User: How can a nanobody grip a helical surface that mixes acids, bases and histidines with a few nonpolar side chains? The target is a DUF2470 domain-containing protein from Actinomycetota.

Target sequence: MSNPFAPEVIEAITHHMNTDHIADTLVICQGAGGRPDAEDARMTGFDATGADFAVTAAGVESAVRIAWARPLSERAEVRPEIVRLYKSSVGE

Starting nanobody: QVQLQESGGGLVQPGGSLRLSCAASGFDFDAYVMGWFRQAPGKEREFVAASYVFSGRTNYADSVKGRFTISTDNAKNTVYLQMNSLNSGDTAVYYCAAIPWDMYGIDTPSAYEYWGQGTQVTVSS

Predicted starting complex, target first:
Amino acid sequence: MSNPFAPEVIEAITHHMNTDHIADTLVICQGAGGRPDAEDARMTGFDATGADFAVTAAGVESAVRIAWARPLSERAEVRPEIVRLYKSSVGE
Amino acid sequence: QVQLQESGGGLVQPGGSLRLSCAASGFDFDAYVMGWFRQAPGKEREFVAASYVFSGRTNYADSVKGRFTISTDNAKNTVYLQMNSLNSGDTAVYYCAAIPWDMYGIDTPSAYEYWGQGTQVTVSS
């Protein structure tokens, strides 16, 4: 059992992050993602244990994985987790 | 149980200002978009403004840009609509509404999950 989320749920959240929340996605990767050098970022997907991102620094793209605080299985759980990652990345 | 309670409506002269408030409870405020919609008699409910609570990003209908400002007080779970330079076209019942941040249709009334009861704003000379 690899990913409890339907593809359309992953696509919807990923799309929101990469269109309406581009700046927020970068903030998350710079903070929670441990890449303060990131100049661009996009979400590439997620599963029960975390979210995956592609970050660009100095013209080089690399993968970043950020773990959820706990395993998730429902869209309603992902919403507050992404908010948590953002808040931790802009300061407590 | 989810509640959205608008306040601050009333009668105001053209060119005047009014501030609406909407107190929210029963859901994870930070994970929602808070929206303001309005409905004039005989018209469809129309989008006014929305704010992504966690990030502060905002969207406005073209008819209110530069005159209205949406904001939130996250500690009080409250969203505001500051309305300046009011004209007769702004007369309507104003509704507070909520939709999760990851859903489409932040400018579409049918997409919103929770609704307040509405507060009347009347602009008259």

Reply: It has to cover nonpolar surface while finding partners for the polar groups it buries. Every structure and outcome here is a computed prediction about the interface, and none is measured. Numbering is sequential along each chain, rather than by an antibody scheme.

Initially, the binder's CDR1 pairs D30 with target K87. In CDR2, Y52 and F54 lie against target H21, and R57 reaches D20. In CDR3, W101 sits among target M17, H21, R79 and I82, while D102 pairs with R75 and R79.

User: What do S55T and Y104D do?

Reply: The calculation favors them, and this mutant becomes the current lead. In CDR2, S55 grazes target D24 and Y86, whereas threonine's extra methyl may help it rest on Y86. In CDR3, D104 trades tyrosine's packing on target H15 and H16 for a hydrogen bond to H16, despite the like charge of nearby D20. Either substitution could be responsible.

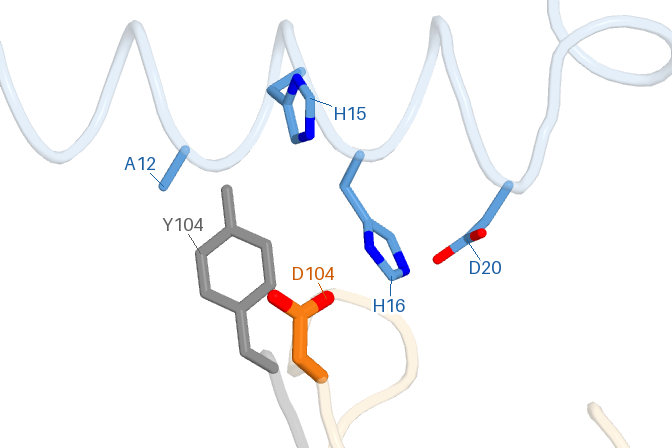
Y104D near target H15, H16 and D20, with the old side chain gray, the new one orange and target residues blue. Each close-up shows one of several predicted models, with close polar atoms joined by dashes; some don't hold up in repeat predictions, and the text doesn't count them.

User: And Y52Q with D102A?

Reply: They are strongly disfavored, and no reliable pose emerges. Glutamine removes the ring lying against target H21, and alanine cannot form salt bridges with R75 and R79. The lost charge pairing is a plausible cause, though it is not isolated.

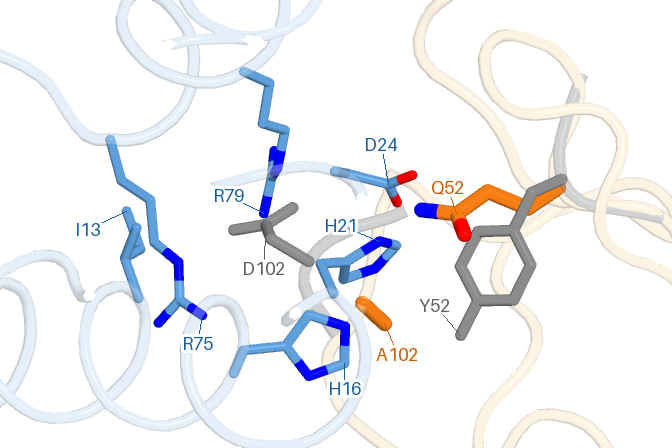
D102A and Y52Q overlaid on the lead's pose, near target H21, R75 and R79.

User: How about F54M and T55V?

Reply: This mutant is heavily disfavored. Yet M54 still touches target V83 and Y86, as phenylalanine does, and V55 keeps Y86 while adding D24. The contacts do not explain the drop.

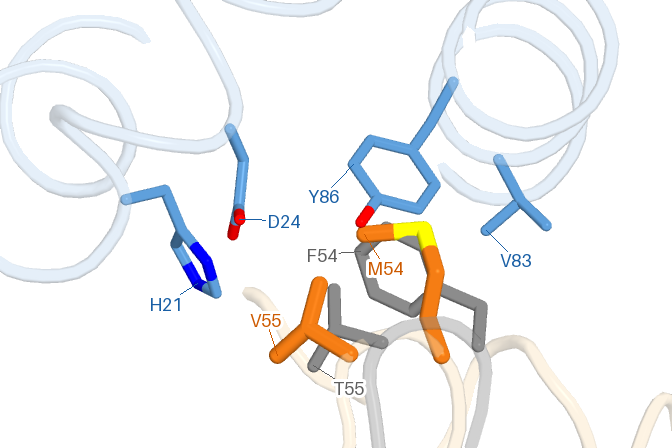
F54M and T55V beside target D24, V83 and Y86.

User: What about F54L with D102L?

Reply: The calculation strongly disfavors it and cannot place the binder with confidence. Leucine replaces both the flat ring against target V83 and Y86 and the carboxylate that complements R75 and R79.

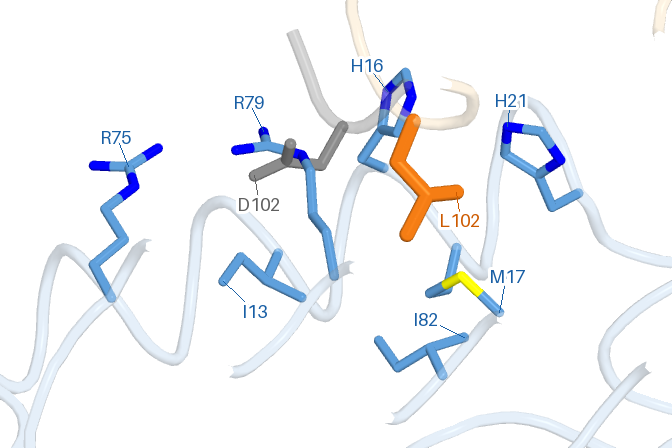
D102L near target H16, R75 and R79.

User: Suppose we make D30W and D102Y?

Reply: That pair is sharply disfavored, with no dependable pose. Neutral rings replace two binder acids, one paired with target K87, the other with R75 and R79. Aromatics can stack against cations, but apparently do not compensate here.

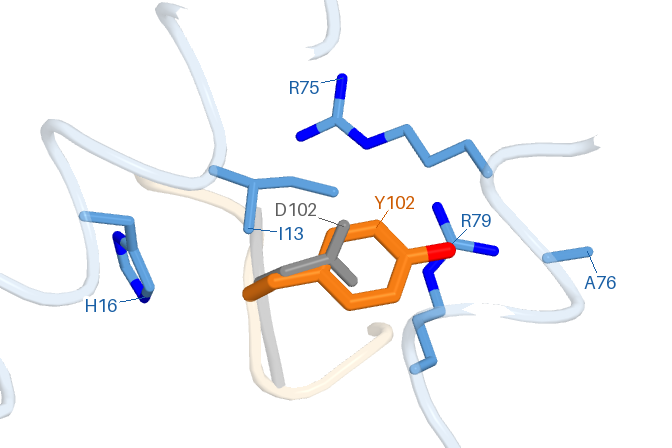
D102Y overlaid on the lead's pose, near target R75 and R79.

User: How do T55Q and D104L fare?

Reply: They are disfavored by a wide margin. Q55 keeps target Y86 and gains a hydrogen bond to D24, but L104 loses the bond to H16 and only brushes D20. The backbone of binder D102 also loses its bond to target R75. Disrupted CDR3 hydrogen bonding may outweigh the gain.

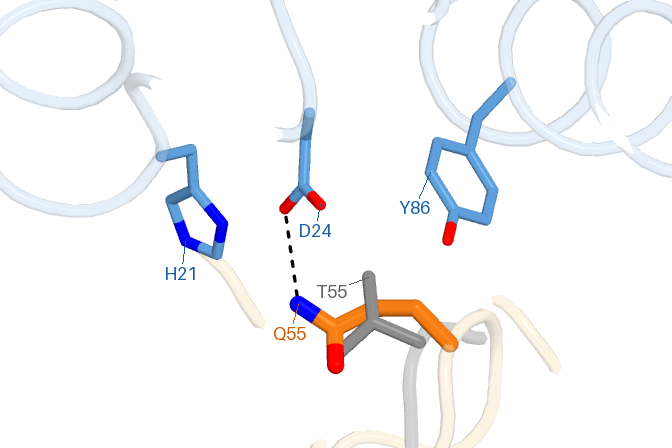
T55Q beside target D24 and Y86.

User: And Y52W plus D102G?

Reply: The calculation heavily disfavors this mutant, leaving its pose uncertain. Tryptophan adds bulk where tyrosine meets target H21, while glycine removes the charge facing R75 and R79 and may loosen the loop. Four different replacements of D102 now share this outcome, although each has a companion substitution.

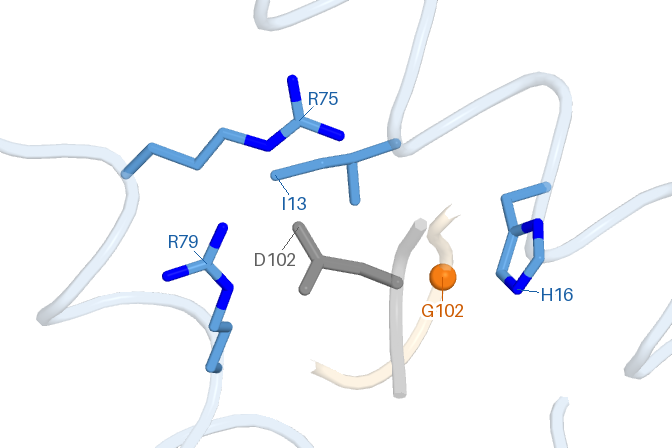
D102G overlaid on the lead's pose, near target R75 and R79.

User: What happens with Y52V and M103Y?

Reply: They are favored, and both carry forward into the current lead. V52 hardly reaches target H21, so that ring contact seems dispensable. In CDR3, M103 only skims target H16, R75 and R79, whereas Y103 lies against R75, plausibly a cation–π contact. Binder A31 and W101 also gain contacts with target R79 and V83, respectively, while R57 loses its bond to D20. Credit cannot be divided.

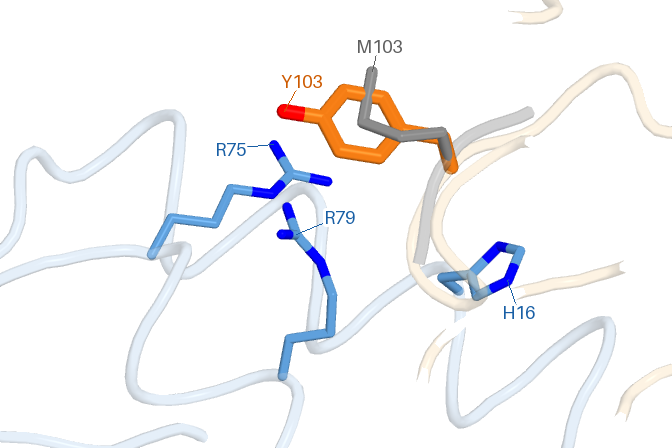
M103Y near target H16, R75 and R79.

User: What about A31L with T55V?

Reply: The calculation favors this mutant, making it the current lead. In CDR1, A31 touches only target R79, while leucine extends to the nonpolar P80 and V83. V55 contacts D24 as well as Y86, and binder R57 regains its bond to the D20 backbone. Valine's presence here suggests that F54M caused the earlier drop, though the backgrounds differ.

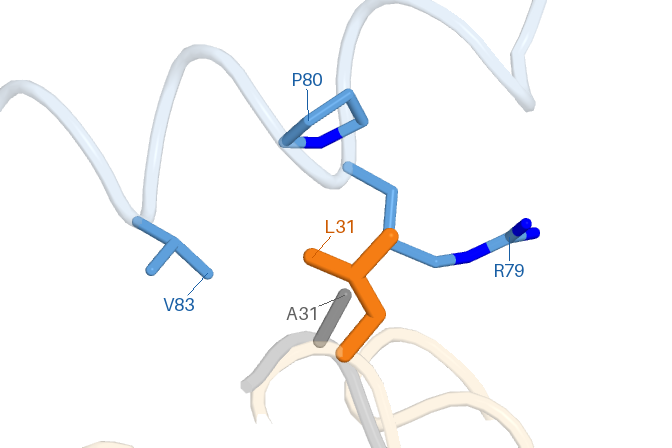
A31L beside target R79, P80 and V83.

User: And R57Q with D104N?

Reply: Both together are strongly disfavored. In the current lead, R57 hydrogen-bonds to target H21 and the D20 backbone and forms a salt bridge with D24. The shorter, neutral glutamine merely grazes D20. N104 removes a like charge near D20 but loses the bond to H16. These missing polar links probably explain the result.

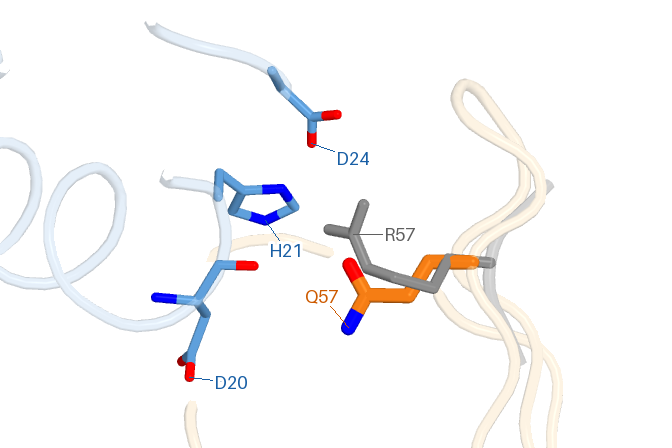
R57Q near target D20, H21 and D24.

User: How does V55N with Y103R compare?

Reply: It is disfavored. N55 keeps valine's contacts and adds a hydrogen bond to target D24, but binder R57 loses its links to D24 and H21. R103 replaces the ring on target R75 with a positive charge near R75 and R79, where repulsion is likely.

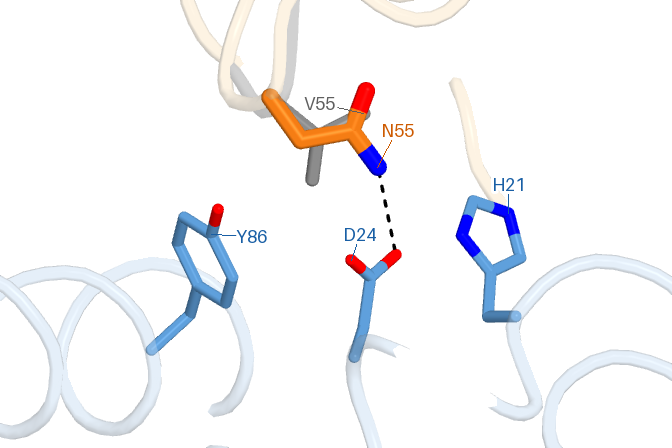
V55N beside target H21, D24 and Y86.

User: What of L31I and Y103K?

Reply: The calculation disfavors them. Isoleucine, branched closer to the backbone, keeps target R79 and P80 but misses V83. K103 still touches R75, yet brings positive charge near R79. Either effect could contribute.

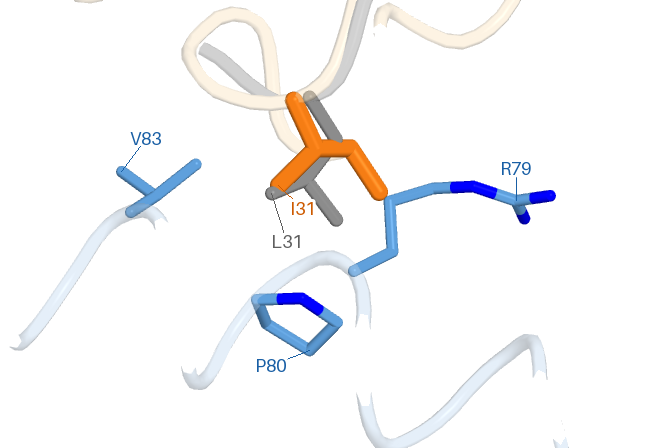
L31I beside target R79, P80 and V83.

User: And F54L together with D104N?

Reply: This mutant is greatly disfavored and has no trustworthy pose. It gives up the ring spanning target H21, V83 and Y86, along with the carboxylate bonded to H16. Both substitutions also appear in earlier disfavored pairs, so neither can be singled out.

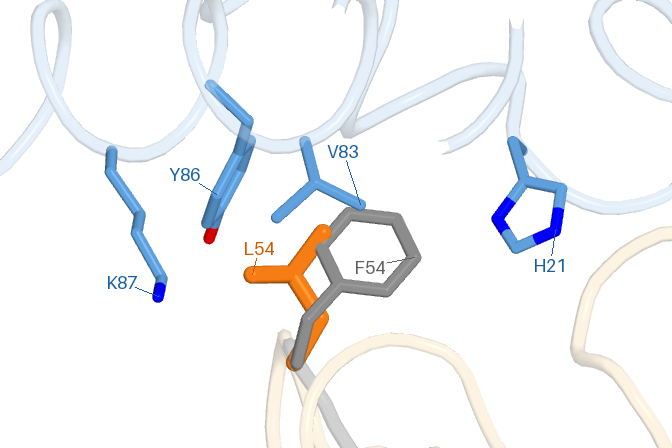
F54L near target H21, V83 and Y86.

User: What do W101Q and D102Y give?

Reply: A heavily disfavored mutant whose placement is unresolved. In the current lead, W101 contacts target H16, M17, H21, R79, I82 and V83, and hydrogen-bonds to the R79 backbone. Glutamine is probably too small and polar to fill that space, and Y102 forfeits the neighboring salt bridges.

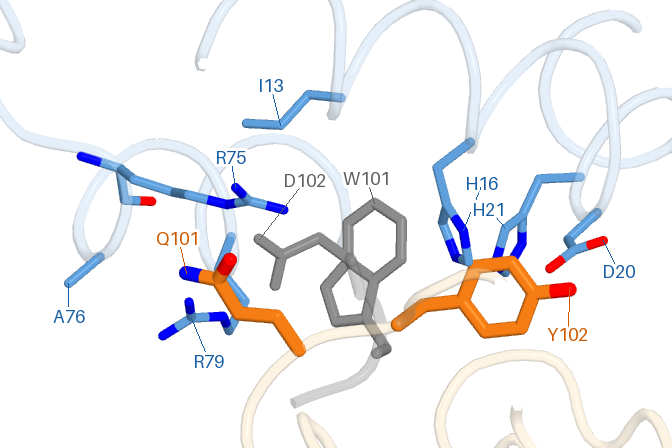
W101Q and D102Y overlaid on the lead's pose, near target H16, H21, R75 and R79.

User: How about F54K and R57L?

Reply: The calculation strongly disfavors them and finds no convincing pose. Lysine puts a charge where phenylalanine covers target V83 and Y86, while leucine cannot reproduce arginine's bonds to D20, H21 and D24. Each seems mismatched to its surroundings.

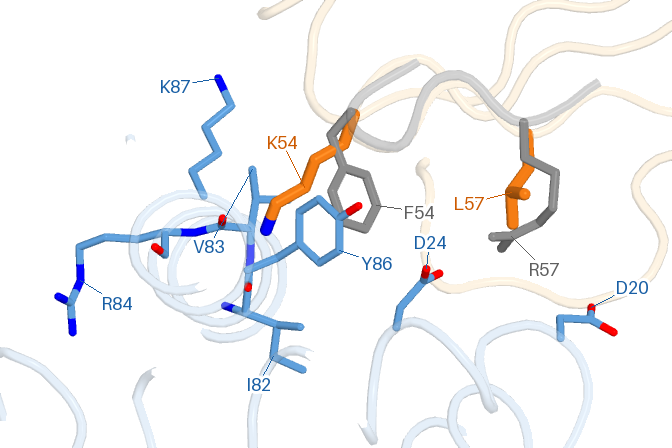
F54K and R57L overlaid on the lead's pose, near target D20, D24, V83 and Y86.

User: And L31R with V55I?

Reply: They are sharply disfavored, with the pose left in doubt. Arginine would bring positive charge beside target R79, where leucine also covers P80 and V83. Isoleucine adds just one carbon near D24 and Y86, so R31 is the likelier cause, though crowding remains possible.

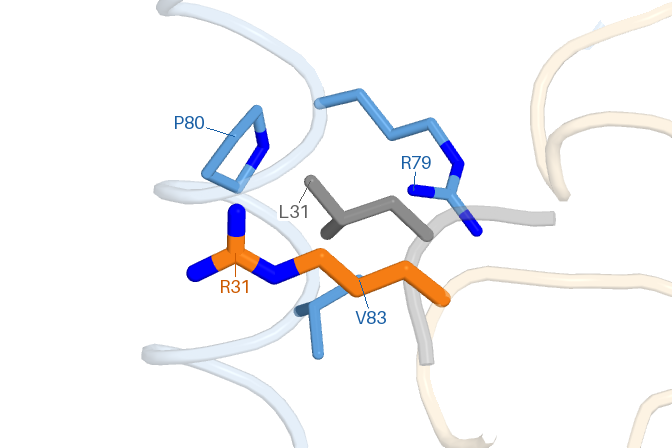
L31R near target R79, P80 and V83.

User: What about F54D and W101I?

Reply: This pair is disfavored by a large margin, and no reliable complex is predicted. Aspartate offers little nonpolar surface to target V83 and Y86. Isoleucine stays hydrophobic near M17 and I82 but lacks tryptophan's breadth and hydrogen-bonding ring nitrogen.

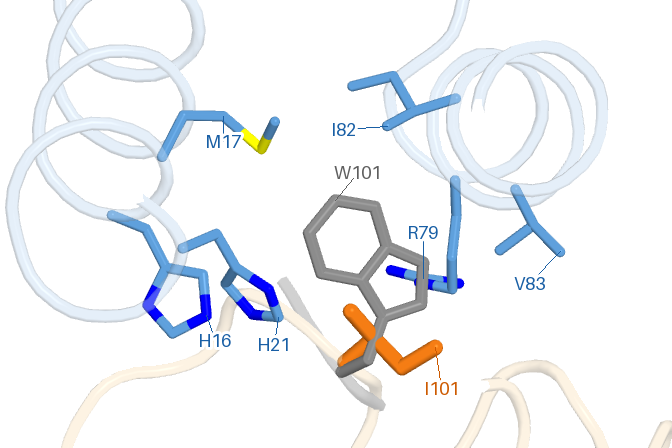
W101I overlaid on the lead's pose, near target M17, H21, R79 and I82.

User: And R57Y plus W101Q?

Reply: The calculation strongly disfavors this mutant, and its pose is uncertain. Tyrosine can hydrogen-bond but cannot form arginine's salt bridge with target D24, and glutamine removes the large ring between M17 and I82.

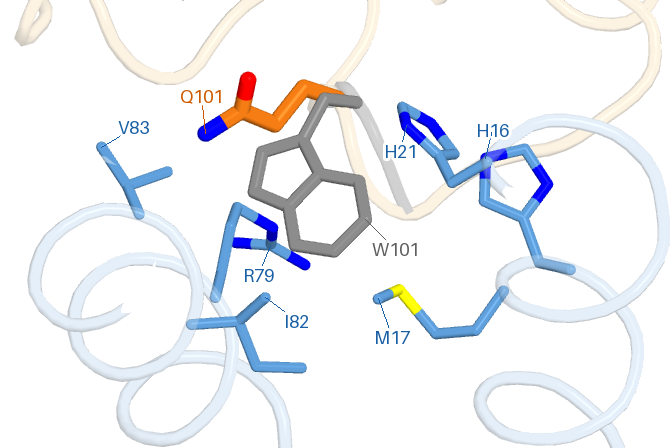
W101Q overlaid on the lead's pose, near target M17, H21, R79 and I82.

User: Which design comes out best overall?

Reply: The current lead, which differs from the start by A31L, Y52V, S55V, M103Y and Y104D. The calculation favors it strongly over the starting nanobody and predicts its interface with confidence.

Final sequence: QVQLQESGGGLVQPGGSLRLSCAASGFDFDLYVMGWFRQAPGKEREFVAASVVFVGRTNYADSVKGRFTISTDNAKNTVYLQMNSLNSGDTAVYYCAAIPWDYDGIDTPSAYEYWGQGTQVTVSS

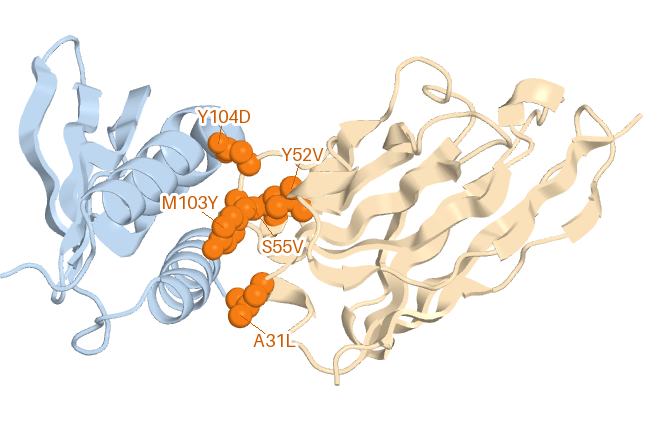
The final complex, with the target pale blue, the binder pale orange and side chains that differ from the start as orange spheres.

User: So what does this target want from a binder?

Reply: The predictions favor an aromatic core bordered by complementary charges, although paired substitutions make each position's role an inference. Binder W101 fills the space around target M17, H21 and I82, and F54 covers V83 and Y86. Around them, D102 pairs with target R75 and R79, R57 with D24, and D30 with K87.

At the edges, the predictions favor leucine at binder position 31 to reach target P80 and V83, compact valine at 55 against Y86, tyrosine at 103 against R75, and aspartate at 104 to hydrogen-bond with H16. Position 52 tolerates valine. They argue against losing the rings at 54 and 101, neutralizing 57, 102 or 104, and placing positive charge at 31 or 103, beside the target's arginines.